# Mutating a minibinder against NADH-quinone oxidoreductase subunit E

Target, NADH-quinone oxidoreductase subunit E from Eubacteriales (possibly one domain of it): MSEQERQTEEILSYYSTQKDRAEQSVIVQMLQELKEVNAVLTEELKSRAAQATGVSLSFIDLLIRTYPSLKKSACAHEITVCSGERCGRKKGAELIAQIRKELQIGKNNISCDGKYYLKVQNCLKQCRTSPNFMIDKKIYKNVRPEDIHSIFSQYGKK

Starting minibinder, 71 residues: SELDEVYEALYEASEILKASGRYDSLEGRHLQDLMKHIIAVRKAGENADPAEYRFLVRMGERFLRRFRRNQ

Structure prediction before any mutation:
């Protein structure tokens, strides 16, 4: 069992035993804790949260829509990669694949160390330097797959 | 100890929340409840449940990561 799953179980167990587990403020705190460990509140996590607190899944969804702090990813860094047809889609796809390999990014688009969230979106107005990607606000232009290891090795030292 | 280090950081966060008028917010209430639990575990000393100790350290660390990210 991974450390991430172990901490998730600890959070769910703790909150499931609270007398006030179904109170809105308590559920929001639990969701913040779950997001801090898992970076995003997946459908699976939302279902487990509903079960632990005894409220409906639709109520969990309502809370997530209501509180801005629950909508944002909790990853320390966000990677944005262009995948639009006009941005050299094959080169963008190769870049995405190399980034996923380098950081061991899983189905939830989160790196294995939990530090990075991968966001893929259509690129507009930057096709001349494709393939491009950003880490947070820093843009990397004309990126080759072989550059990926060097870029993340330097960035990971922070 | 790890719990003492976490508590000191939480105390500093509480002073920031007081100075900015956010001590009675949802975040401030969460912090106050967390600090109360830590105090109770510290008073238990050697009788403290080790699992509860570890959970509170982690809960505090998660709170501090969120707090620092939002400052």
């Amino acid at each position: 069992m991974s450390e991430q799953e172990r901490q998730t179980e600890e959070i769910l167990s703790y909150y499931s035993t609270q007398k006030d587990r179904a109170e809105q403020s308590v559920i929001v705190q639990m969701l913040q804790e779950l997001k801090e460990v898992n970076a995003v509140l997946t459908e699976e996590l939302k279902s487990r949260a509903a079960q632990a607190t005894g409220v409906s899944l639709s109520f969990i969804d309502l809370l997530i829509r209501t509180y801005p702090s629950l909508k944002k990813s909790a990853c320390a860094h966000e990677i944005t990669v262009c995948s639009g047809e006009r941005c050299g889609r094959k080169k963008g796809a190769e870049l995405i694949a190399q980034i996923r390999k380098e950081l061991q990014i899983g189905k939830n688009n989160i790196s294995c160390d939990g530090k990075y969230y991968l966001k893929v979106q259509n690129c507009l107005k930057q096709c001349r330097t494709s393939p491009n990607f950003m880490i947070d606000k820093k843009i990397y232009k004309n990126v080759r797959p072989e550059d990926i290891h060097s870029i993340f090795s330097q960035y990971g030292k922070k | 100890s790890e719990l003492d280090e976490v508590y000191e950081a939480l105390y500093e966060a509480s002073e920031i929340l007081k100075a900015s008028g956010r001590y009675d917010s949802l975040e401030g209430r969460h912090l106050q409840d967390l600090m109360k639990h830590i105090i109770a575990v510290r008073k238990a000393g050697e009788n403290a449940d080790p699992a509860e100790y570890r959970f509170l350290v982690r809960m505090g660390e998660r709170f501090l990561r969120r707090f620092r990210r939002n400052q």

Nothing here comes from experiment; every structure and every effect is a prediction.

The site was mostly helical and distinctly acidic. Helix 3 of the binder set R58 against target E3 and E10, R62 and R66 against target E33, and R65 and R69 against target E36, while its F55 lay on target E10, I11 and Y14. From helix 2, L26 rested on target S25, V28 and Y67, H30 met target Q29, and H37 hydrogen-bonded to target Y14. Each mutant was made from, and compared with, the working design, meaning the best one up to that point.

## R62I+R66Q

The predicted effect of R62I+R66Q was strongly negative, so the starting sequence remained the working design. Both helix 3 arginines had formed salt bridges with target E33, with R62 also lying against target I11 and E36, and R66 against target Q32. The mutant could not be placed reliably on the target. Losing two positive charges beside a glutamate is a likely cause, though this pair did not separate their contributions.

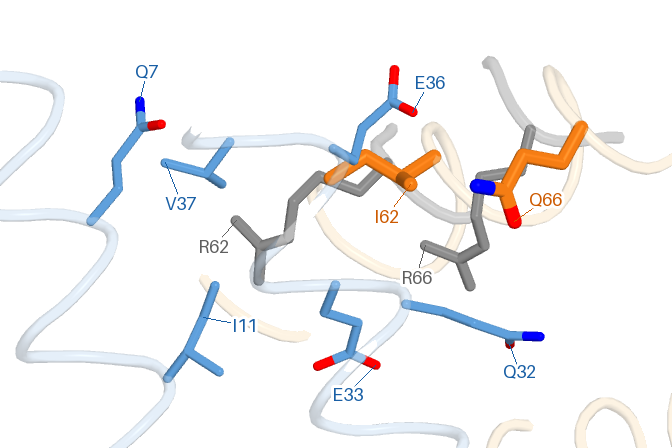
R62I+R66Q near target I11, Q32, E33 and E36, with old side chains in gray, new ones in orange and target residues in blue. Dashes in these pictures mark polar contacts in a single prediction; the text counts only contacts that most of the models share.

## R29K+Q32R

R29K+Q32R, in helix 2, had a positive predicted effect and became the working design. Binder R29 had made no steady contact, whereas K29 settled against target S25. Binder position 32 had no lasting contact before or after. The new packing may have helped, as may the extra positive charge near an acidic site, but neither mutation was tried alone.

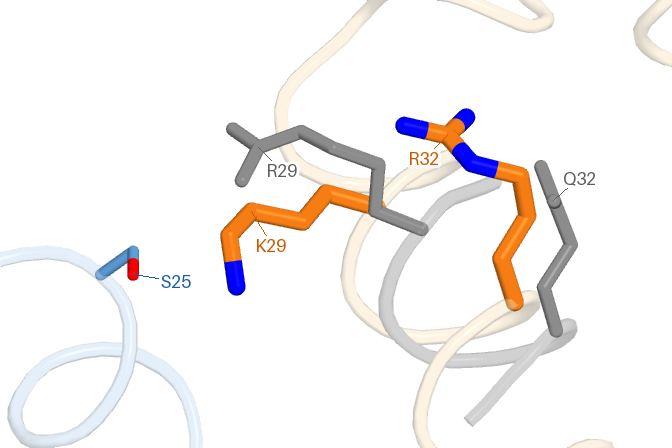
R29K+Q32R, shown with target S25.

## R66K

For R66K the predicted effect was strongly negative, and arginine stayed. Binder R66 had lain along target Q32 and E36 while pairing with E33; with lysine, no dependable binding mode emerged. Since the charge was preserved, the site probably favors the longer reach of arginine or its flat guanidinium group, which can donate hydrogen bonds to both oxygens of a carboxylate.

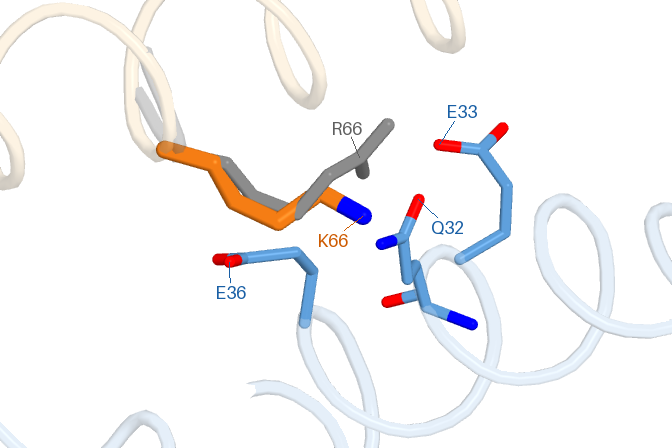
R66K laid onto the earlier design's pose, beside target Q32, E33 and E36.

## L26I

L26I was dropped after a large negative predicted effect. Binder L26 had touched target S25, V28 and Y67, and isoleucine kept only Y67. The two side chains are equal in size, but isoleucine branches next to the backbone, and that shape apparently could not cover the same patch.

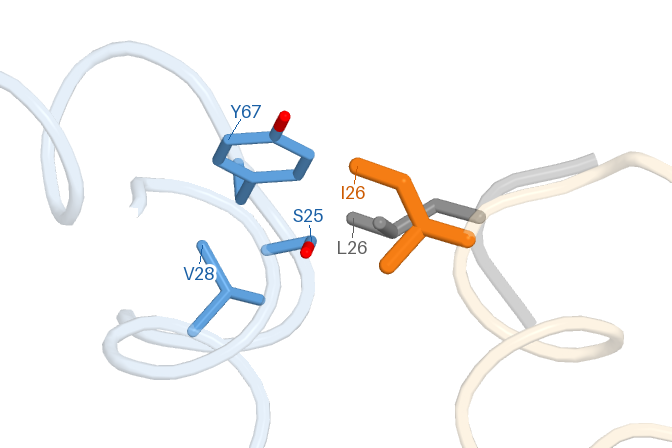
L26I with target S25, V28 and Y67.

## R58L+F63L

Together, R58L+F63L gave a sharply negative predicted effect and were not kept. Binder R58 had bridged target E3 and E10, while F63, also in helix 3, only grazed target E33. The mutant had no well-defined position on the target. The lost salt bridges are the obvious suspect, although a contribution from F63L cannot be excluded.

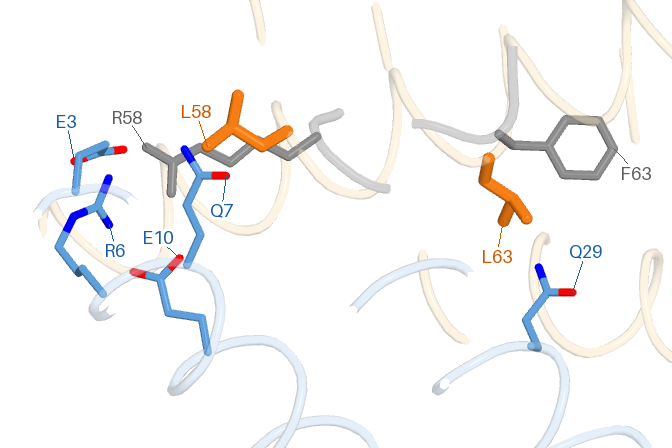
R58L+F63L with target E3, R6, Q7, E10 and Q29.

## F55Y+R66Y

The prediction for F55Y+R66Y was strongly negative, leaving the working design unchanged. Binder F55 had covered target E10, I11 and Y14, and binder R66 had paired with target E33. With two tyrosines, the modelled complex became unreliable. Given R66K, losing the arginine could have been enough, so the cost of a hydroxyl at position 55 remained unknown.

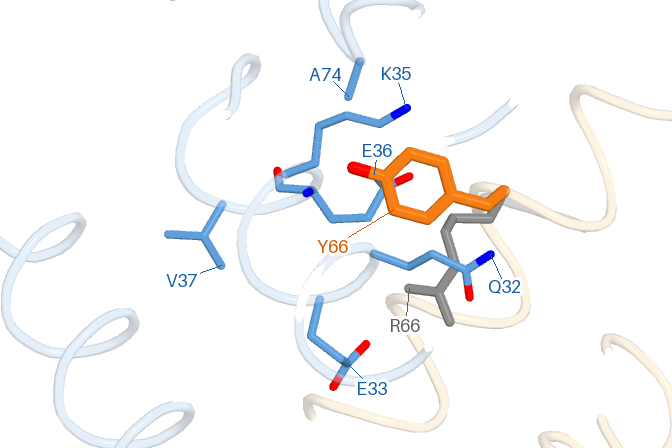
R66Y laid onto the earlier design's pose, near target Q32, E33 and E36.

## R62L

On its own, R62L produced a large negative predicted effect and was discarded. Binder R62 had done two jobs, packing against target I11, E33 and E36 and forming a salt bridge with E33. Leucine offers hydrocarbon without the length or the charge, which may explain why no convincing complex was found.

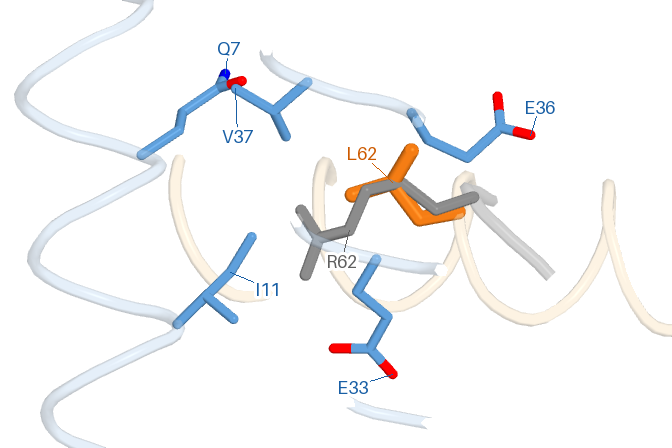
R62L among target Q7, I11, E33, E36 and V37.

## K29Y

K29Y came out strongly negative in the prediction, and lysine was retained. Binder K29 had leaned on target S25, and the tyrosine mutant found no reliable placement. A rigid, neutral ring may suit this spot less than flexible, charged lysine or arginine, but that modest contact hardly explains so large a loss.

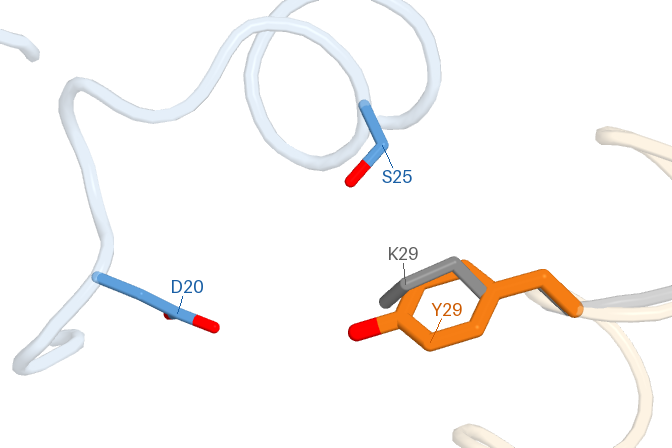
K29Y laid onto the earlier design's pose, with target D20 and S25.

## H30M

A strongly negative predicted effect ruled out H30M. In the working design, H30 of helix 2 hydrogen-bonded to the backbone of target S25 and sat against target V28 and Q29. The mutant's position on the target was uncertain. Methionine can pack, but it has neither a ring nor a side-chain hydrogen-bond donor, and either might have mattered.

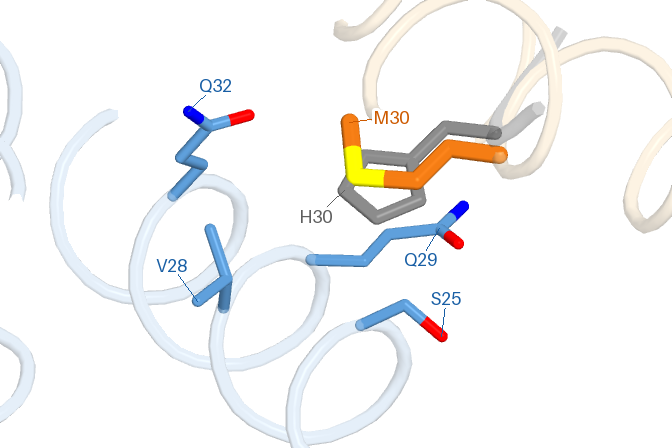
H30M beside target S25, V28, Q29 and Q32.

## K29N+F63H

With K29N+F63H the predicted effect was heavily negative, and neither was carried forward. Binder K29 had contacted target S25, and binder F63 had just brushed target E33; afterward there was no trustworthy arrangement to inspect. Asparagine shortened and neutralized one position while histidine made the other more polar, and either could have been responsible.

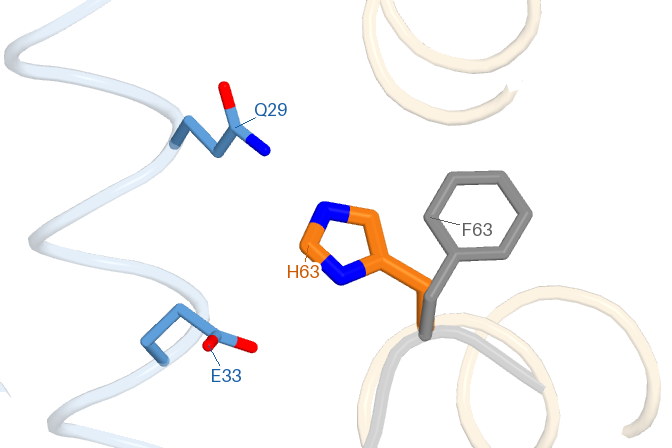
F63H laid onto the earlier design's pose, near target Q29 and E33.

## H30T

H30T had a large negative predicted effect, so histidine stayed. No dependable complex formed in the model, and threonine is probably too short to reach the target S25 backbone and cover V28 and Q29 as binder H30 had. With both a hydrophobic and a small polar replacement faring badly, histidine's combination of shape and polarity seemed to count.

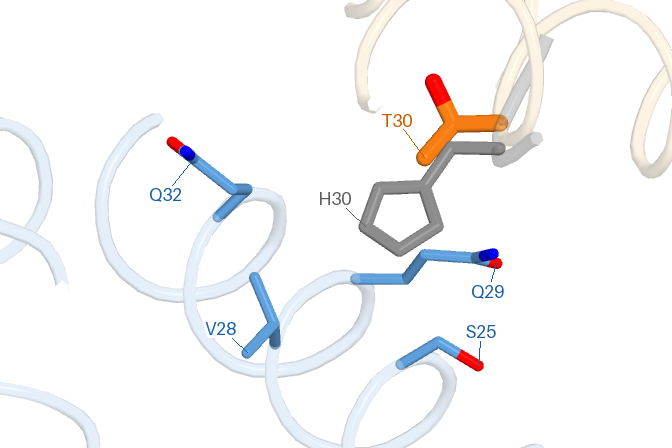
H30T beside target S25, V28, Q29 and Q32.

## I39T

The predicted effect of I39T was positive, and it joined R29K+Q32R in the working design. Neither isoleucine nor threonine at this helix 2 position made steady contact with the target, so the contacts do not explain the gain. The smaller, more polar residue may have acted within the binder itself.

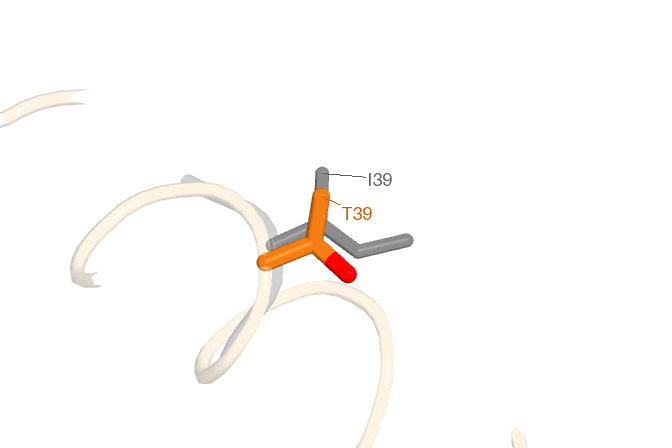
I39T, with no target residue close enough to be drawn.

## F55Y+R66Y on the T39 background

Repeated with T39 in place, F55Y+R66Y again had a strongly negative predicted effect and was set aside. Binder F55 had still been lying on target E10, I11 and Y14, and binder R66 had still been paired with target E33. The mutant once more lacked a reliable placement, so whatever T39 contributed did not compensate.

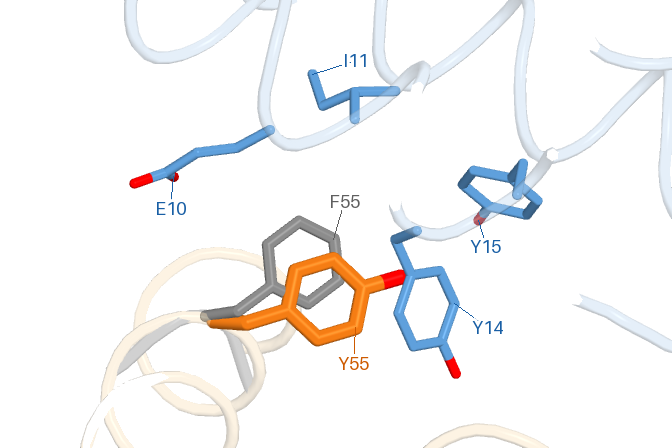
F55Y laid onto the earlier design's pose, with target E10, I11, Y14 and Y15.

## L31V

L31V, in helix 2, was rejected for a large negative predicted effect. Neither side chain had a lasting target contact. Elsewhere, binder D33 gained a hydrogen bond to target Q29 and binder M59 came against target Y15, so added contacts did not guarantee a better design. Valine is smaller and a poorer helix former than leucine, and may have disturbed the binder's own fold.

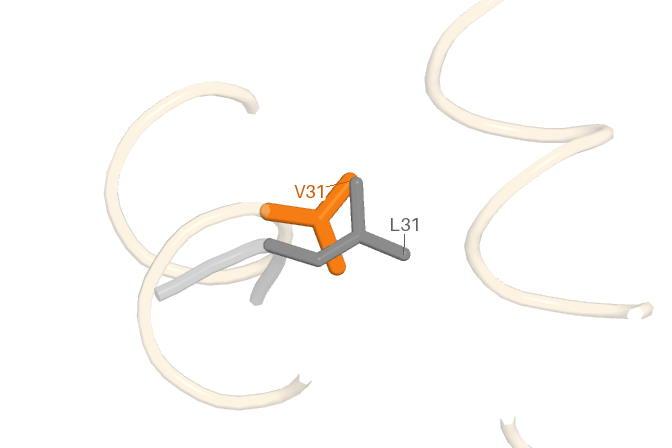
L31V, with no target residue near enough to show.

## F55L

For F55L the prediction was sharply negative, and phenylalanine was kept. The binder's ring had spread across target E10, I11 and Y14, whereas the leucine mutant had no clear binding mode. Hydrophobicity alone was apparently insufficient, and this patch seems to favor a broad aromatic face.

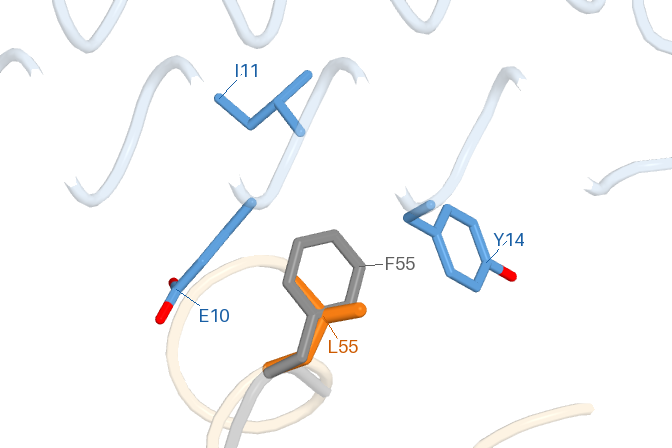
F55L against target E10, I11 and Y14.

## M59A

M59A gave a positive predicted effect and entered the working design. In helix 3, M59 had only skimmed target Y14, Y15, Q29 and E33, and alanine retained just a glancing contact with E33. Meanwhile, hydrogen bonds appeared from binder D33 to target Q29 and from binder R62 to target Q7. Trimming a long, loosely engaged side chain may have let its neighbors settle, though the D33 bond had also appeared in L31V and was no assurance of a gain.

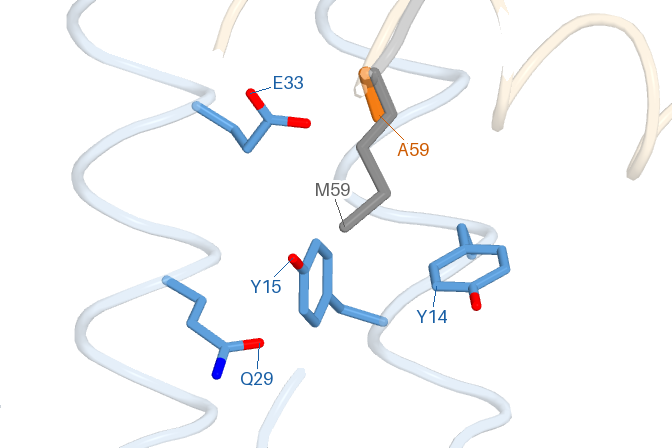
M59A with target Y14, Y15, Q29 and E33.

## The final design and what the target favors

The best design carried R29K+Q32R+I39T+M59A: SELDEVYEALYEASEILKASGRYDSLEGKHLRDLMKHITAVRKAGENADPAEYRFLVRAGERFLRRFRRNQ

Relative to the start, the predicted effect was strongly positive, and the interface was modelled with confidence.

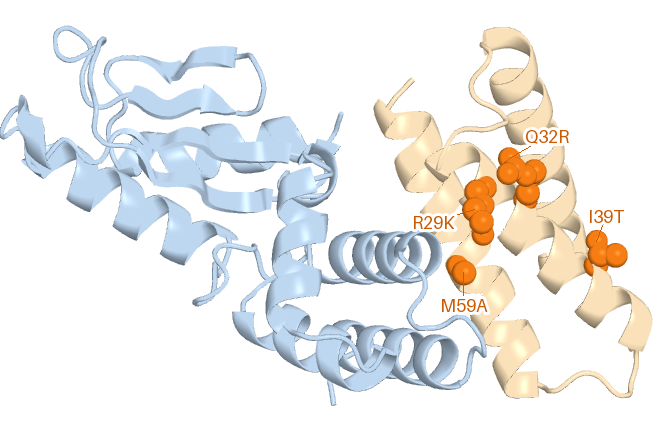
The final complex, with the target pale blue, the binder pale orange and side chains that differ from the start as orange spheres.

The predictions favor an arginine-rich helix 3 facing the target's glutamates: binder R54 at E10, R58 at E3 and E10, R62 and R66 at E33, and R65 and R69 at E36. The evidence is most direct for R62 and R66, and at 66 even lysine fell short. Alongside them, the models favor phenylalanine at binder position 55, over target I11 and Y14, and a small side chain at 59.

On helix 2 they favor leucine at 26 against target S25 and Y67, lysine at 29 against target S25, and histidine at 30 against target Q29. Binder D33 and H37 supplied hydrogen bonds to target Q29 and Y14, respectively, but were never varied. Away from the contacts, leucine was preferred to valine at 31, and threonine to isoleucine at 39.

The changes to avoid, by these predictions, are removing the central arginines, replacing the rings of F55 or H30, putting tyrosine at 29, and assuming that a swap such as L26I or L31V is harmless. The gains all came at positions that had made little or no contact, with the main contact residues left in place.